Antibody substitutions against a Micromonosporaceae acyl carrier protein

The surface this antibody Fv covered on the Micromonosporaceae acyl carrier protein was mostly helical: a patch of leucines and a phenylalanine, bordered by acidic and small polar residues.

Target: MPTGTADRATVADTVKRLAIAHSKLTISTDGITEAEPLAGPLLDVTSLGLLTVLLKIEEELGVTLPDDLFSAPLPRTVGDLVDLVQRAAR

Starting design: VH: EVQLLESGGGLVQPGGSLRLSCAASGFTFDELVMSWVRQAPGKGLEWVSAINGLRGSTYYADSVKGRFTISRDNSKNTLYLQMNSLRAEDTAVYYCAKVLADDSDNGFWGQGTLVTVSS VL: DIQMTQSPSSLSASVGDRVTITCRASQSIWATLNWYQQKPGKAPKLLIYADNKLQSGVPSRFSGSGSGTDFTLTISSLQPEDFATYYCQQLSVRSSTFGQGTKVEIK

Structure prediction before any mutation:
Amino acid sequence: MPTGTADRATVADTVKRLAIAHSKLTISTDGITEAEPLAGPLLDVTSLGLLTVLLKIEEELGVTLPDDLFSAPLPRTVGDLVDLVQRAAR
Amino acid sequence: EVQLLESGGGLVQPGGSLRLSCAASGFTFDELVMSWVRQAPGKGLEWVSAINGLRGSTYYADSVKGRFTISRDNSKNTLYLQMNSLRAEDTAVYYCAKVLADDSDNGFWGQGTLVTVSS
Amino acid sequence: DIQMTQSPSSLSASVGDRVTITCRASQSIWATLNWYQQKPGKAPKLLIYADNKLQSGVPSRFSGSGSGTDFTLTISSLQPEDFATYYCQQLSVRSSTFGQGTKVEIK
């Protein structure tokens, strides 16, 4: 059962795990920081990948992200995505 | 390979009901957003409804809200559209489509099923 | 709601012509944009996904470009089998919106 949807640490861990898995890496979440680019040398979360990762975040955290999510500025880093999900999940 | 097959279309009177089915194969149904798109004769494509993820959150175009219900049975890899209180303007070919897949599986459509709402 | 405005609504062209179709979103789209070809009596066929990626089996004369609000489908040298109606589609987590379509006719 999903818990702690407003807890930043839980959201950050979930975002990192799913971004790492999407990029087909085997590193731990400690291997990246919130400054890491989503679509960069390490992570490969492009625009289509971002939509897939967001769907998985919604499912894993047990939240329904708001309809106006797509009016927000595009997240560029892991931290941007964590901020977006945390605000959207409240 | 991804395959989508719609069924359940037919002729129905205004105010009637109809249930469409879309049998899916060749992908993991549980994690995907699936949708219905319709095309009235001689007209363009119109998105109708979508269902996403394992939670099964549902979304509808304003033109069908309150009358149509999208659902799915993940154990049968089947998407459904329950259409109630049908109107003449609902006459269309109805397609099911696979959305928000990874790059290799995006944008697949079935062949469509015709719904005709007429007195 | 994001609205997709496609132009032109129709065009006449000859075999060998370069054809350009545009699609404009009412606001910047975070989602991907797809391009479809539809011939009478057939389901739409995906040509371009993720703005500019060519679907498997689609000839290289088709290309997609643009981002944000303005997107373009280009057919570099029109062939007889390319006379069809073309649609853009924005794809998001919760919805999809199509352009009105562009009919490409023989001149």

Every structure and binding outcome here was computed, not measured. Numbering is sequential along each chain, and residues without a VH or VL label belong to the target.

At the start, VL W30 and VL V93 lay against the hydrophobic patch, while VL R94 formed salt bridges with E58 and D67. Each round was compared with the working design, the best one up to that point.

1. VL D to E at position 51, together with VL S to T at position 92, strengthened the modelled interaction. The threonine, with its extra methyl group, reached F70, where serine had made no lasting contact. Neither acid at VL 51 touched the target consistently. This round could not separate the substitutions, and both were kept.

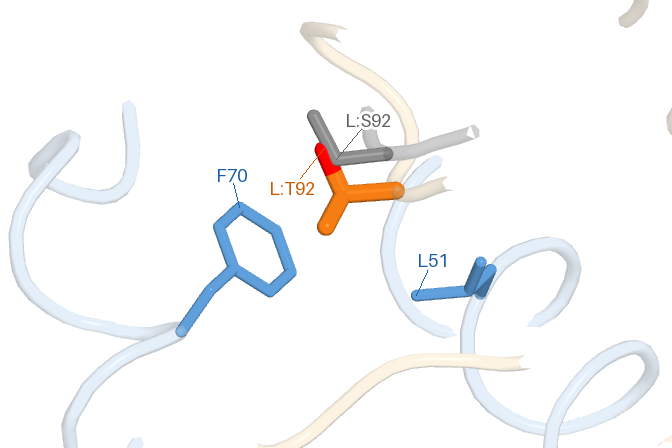
VL S to T at position 92 near L51 and F70, with the old side chain gray, the new one orange and target residues blue. Each close-up shows one of several predicted models, with close polar atoms joined by dashes; the description keeps to bonds found in a majority of the models.

2. VH Y to K at position 59 left predicted binding about the same. Lysine formed a salt bridge with E58 where tyrosine had no steady partner, and VH V33 met L55. The cost of stripping water from the charges may have offset the gain. Tyrosine stayed.

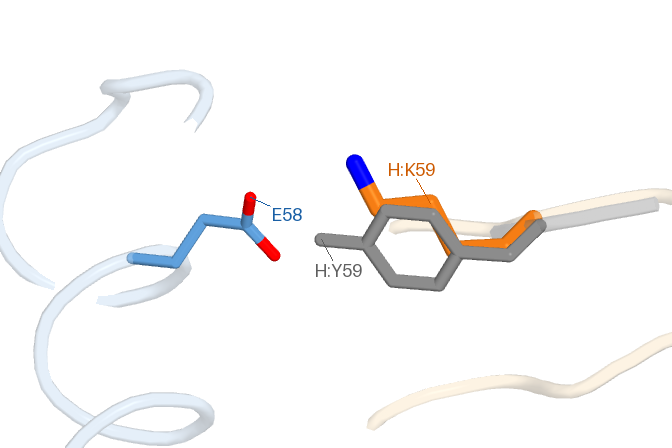
VH Y to K at position 59 near E58, with the old binder overlaid on the new pose.

3. VH L to Y at position 100 made no appreciable difference to the modelled interaction. Leucine had touched L48 and L51, whereas tyrosine lay against L55 and hydrogen-bonded to T52 through its backbone. This looked like an even trade and was not adopted.

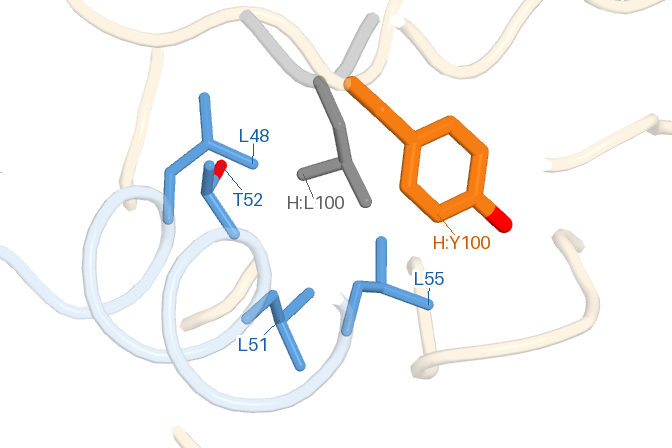
VH L to Y at position 100, with L48, L51, T52 and L55.

4. VL V to L at position 93 was predicted to stabilize the complex. Valine had contacted L51, L55 and F70; leucine held the first two and exchanged F70 for L54 and L65. VL A50 also met L48. The longer side chain probably filled the hydrophobic patch better, and it joined the working design.

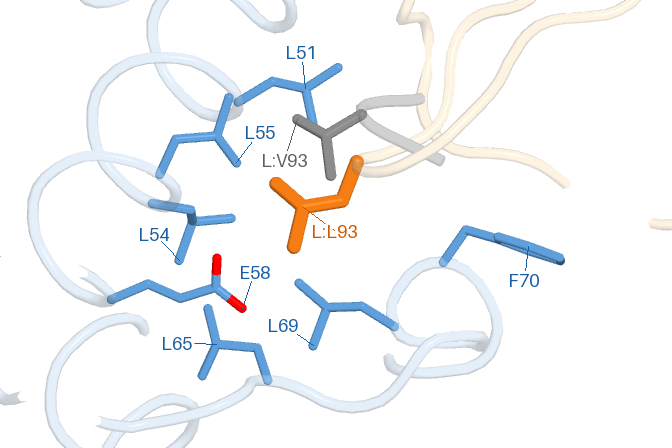
VL V to L at position 93 among L51, L54, L55, L65 and F70.

5. With VL A to S at position 50, predicted stability was essentially unchanged. Alanine's nonpolar contact with L48 gave way to hydrogen bonds with T46 and the L48 backbone. VL T32 and VL E51 gained bonds to S47, but VL A31 lost its own, and VL L91 left L48. Gains and losses apparently balanced, so alanine remained.

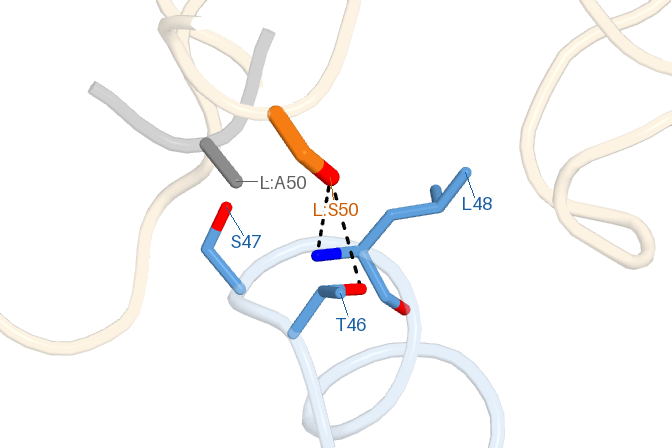
VL A to S at position 50 beside T46, S47 and L48.

6. VL A to L at position 50 made the modelled interaction much weaker. Leucine touched S47 as well as L48, but VL A31 lost its backbone hydrogen bond to S47, and VL T32 and VL Y49 came away from L48. Since serine had been tolerated, the likely problem was bulk in a tight space. Leucine was dropped.

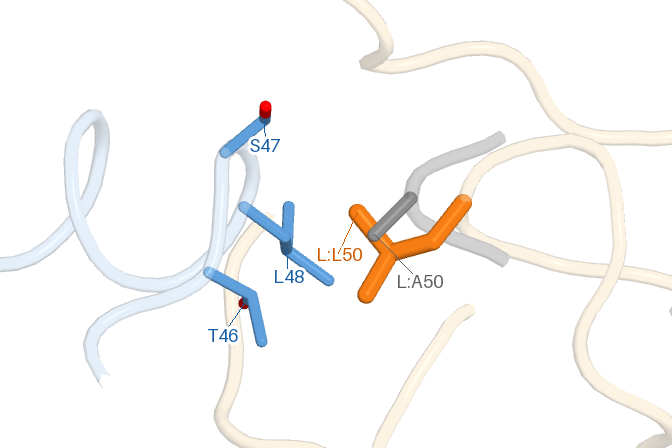
VL A to L at position 50 beside T46, S47 and L48.

7. Pairing VL Y to D at position 49 with VL L to I at position 93 was predicted to destabilize the complex. Aspartate lost the framework tyrosine's contact with L48, as did VL T32 and VL L91, and isoleucine traded L51 for F70. New contacts, including a salt bridge from VH D102 to K56, evidently did not compensate. Either substitution could have been responsible, and neither was kept.

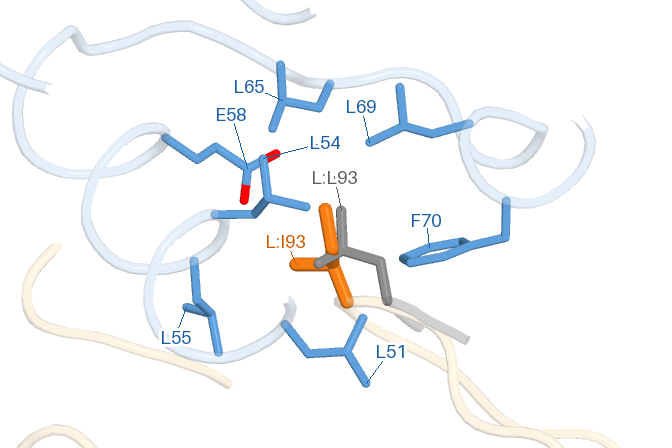
VL L to I at position 93 among L51, L54, L55, L65 and F70.

8. VH E to Y at position 31, combined with VL A to L at position 50, greatly weakened the modelled interaction. Tyrosine rested against K56 but gave up glutamate's salt bridge to it. Leucine again touched S47 and L48 while its neighbors lost contacts there. Round 6 suggested that leucine alone could account for the decline, leaving tyrosine's effect unknown. Both were discarded.

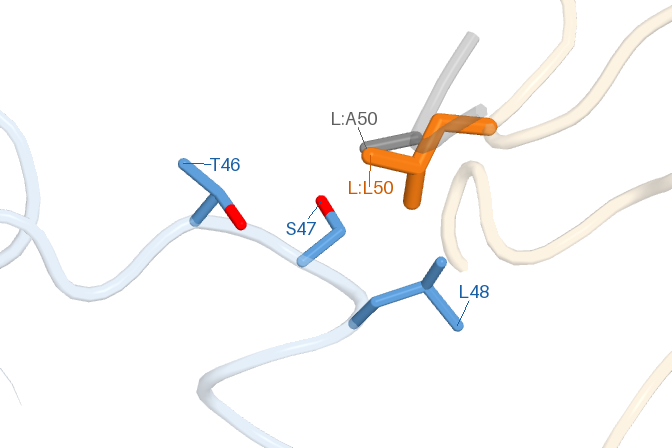
VL A to L at position 50, with T46, S47 and L48.

9. VH R to T at position 55 had little effect on predicted binding. Both side chains leaned against E59 without a salt bridge, suggesting that the positive charge contributed little. The working design retained arginine.

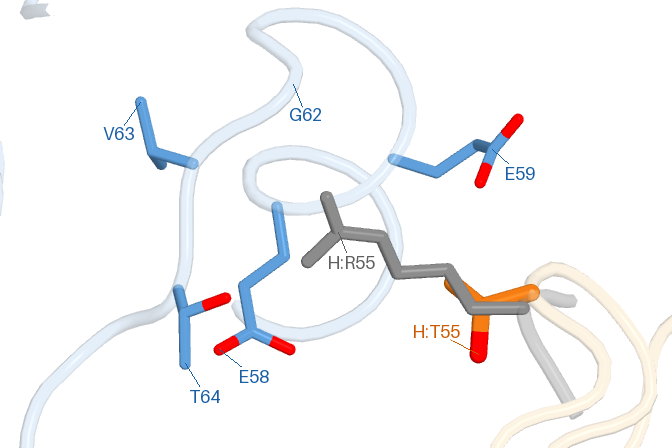
VH R to T at position 55 near E58, E59 and G62.

10. Reverting VL E to D at position 51 weakened the modelled interaction. Neither residue had a steady target contact, so direct contacts did not explain it. VL T32 and VL L91 both lost L48, which hinted that the longer acid helped indirectly. Glutamate stayed.

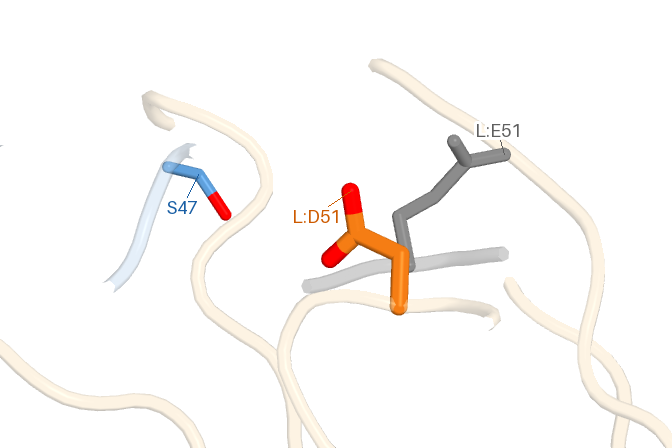
VL E to D at position 51 near S47.

11. VL R to G at position 94 was predicted to destabilize the complex. Arginine had bridged E58 and D67 and hydrogen-bonded to the L65 backbone; glycine did none of this. Contacts around S47 and L48 also shifted, but losing the partner for the acidic edge was the simplest explanation. Arginine was retained.

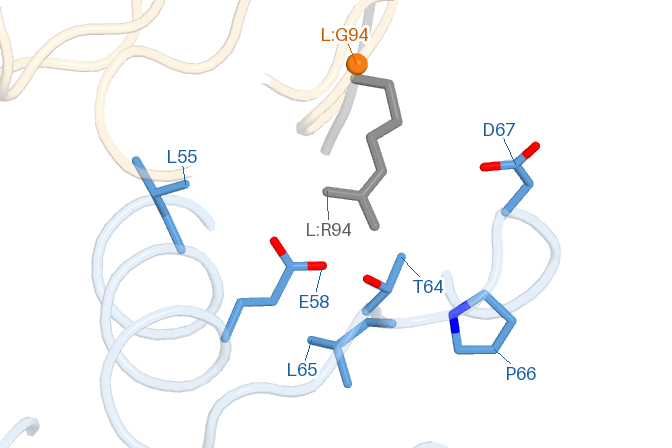
VL R to G at position 94, with E58, L65 and D67.

12. After VL T to A at position 92, the modelled interaction held about level. Threonine's contact with F70 disappeared, and alanine only grazed L51. Threonine stayed, although this result and round 10 pointed to VL E51 as the likelier source of the gain in round 1.

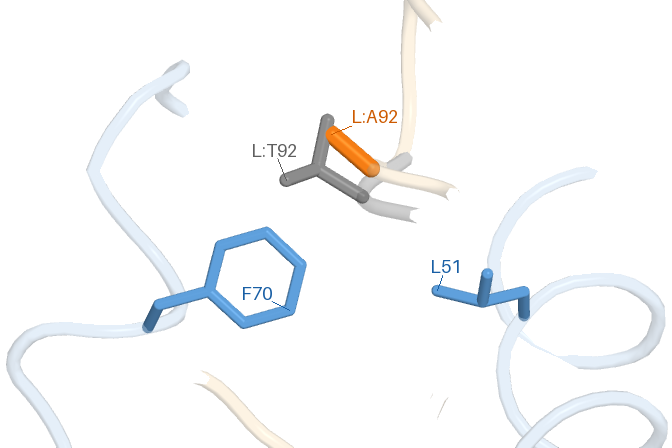
VL T to A at position 92 near L51 and F70.

13. The modelled interaction got stronger with VL I to M at position 29. Isoleucine had made no lasting contact, while the longer, flexible methionine reached F70 and S71. VL W30 gained a backbone-to-backbone hydrogen bond with F70 and a contact with P73. This closer fit seemingly outweighed contacts lost at S47, L48 and L50, and methionine was carried forward.

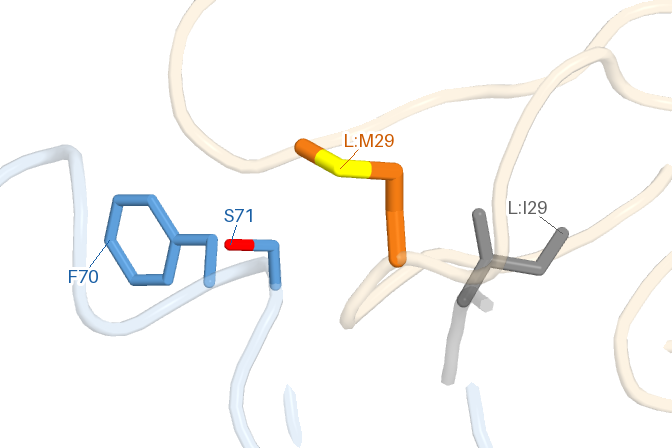
VL I to M at position 29 beside F70 and S71.

14. VL L to R at position 93 was predicted to destabilize the complex. Arginine formed a salt bridge with E58 and a hydrogen bond to the L65 backbone, but abandoned L51, L54 and L55. VL M29 and VL R94 also lost F70. Polar bonds were apparently a poor exchange for covering the leucines, so the substitution was rejected.

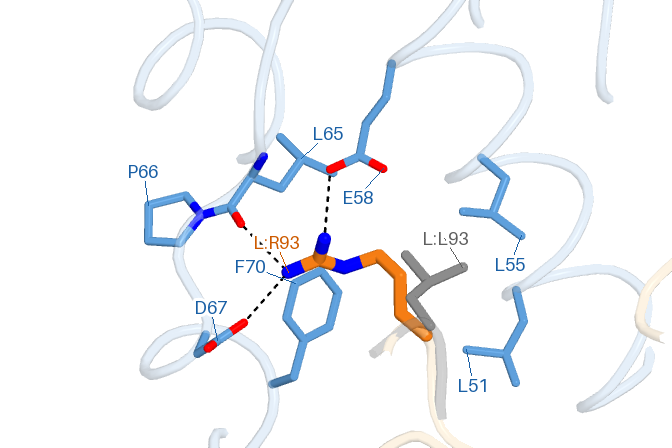
VL L to R at position 93, with L51, L55, E58, L65 and F70.

15. VH L to G at position 54 left predicted stability much as it was. Leucine's backbone had hydrogen-bonded to E59, which glycine merely brushed, so neither that bond nor the side chain seemed essential. The working design was unchanged.

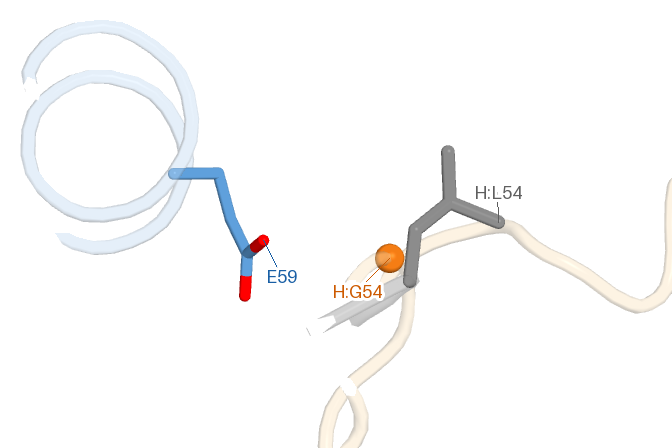
VH L to G at position 54 near E59.

16. VH R to G at position 55, together with VL R to K at position 94, weakened the modelled interaction. Glycine lost the contacts with E59. Lysine preserved the bonds to D67 and the L65 backbone but lost E58 and F70, plausibly because its amine could not span as many partners as arginine's broad guanidinium group. The two effects were not separated, and neither substitution was kept.

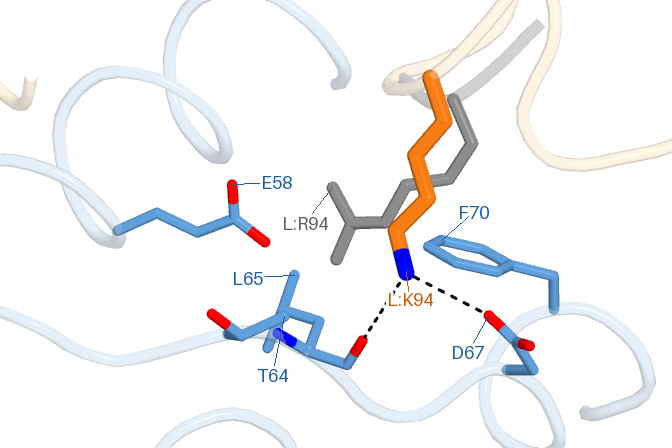
VL R to K at position 94, with E58, L65, D67 and F70.

The best design emerged from round 13 and carried VL M29, VL E51, VL T92 and VL L93. Its modelled interaction was much stronger than the starting design's, and its interface was predicted with confidence.

Final design: VH: EVQLLESGGGLVQPGGSLRLSCAASGFTFDELVMSWVRQAPGKGLEWVSAINGLRGSTYYADSVKGRFTISRDNSKNTLYLQMNSLRAEDTAVYYCAKVLADDSDNGFWGQGTLVTVSS VL: DIQMTQSPSSLSASVGDRVTITCRASQSMWATLNWYQQKPGKAPKLLIYAENKLQSGVPSRFSGSGSGTDFTLTISSLQPEDFATYYCQQLTLRSSTFGQGTKVEIK

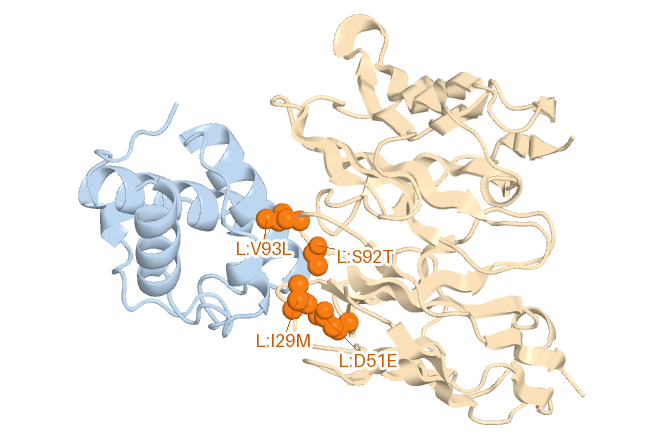
The final complex, with the target pale blue, the binder pale orange and side chains that differ from the start as orange spheres.

Overall, the predictions favored a binder that covered the hydrophobic patch with VL side chains: leucine at VL 93 against L51, L54, L55 and F70, and methionine at VL 29 against F70 and S71. VL W30 made broad contact there too, though it was never varied. At the edges, they favored arginine at VL 94 to span E58 and D67, glutamate over aspartate at VL 51, and a small residue at VL 50 beside S47 and L48. The VH substitutions tested alone changed little. The things to avoid were bulk at VL 50, charge at VL 93 and loss of the arginine at VL 94.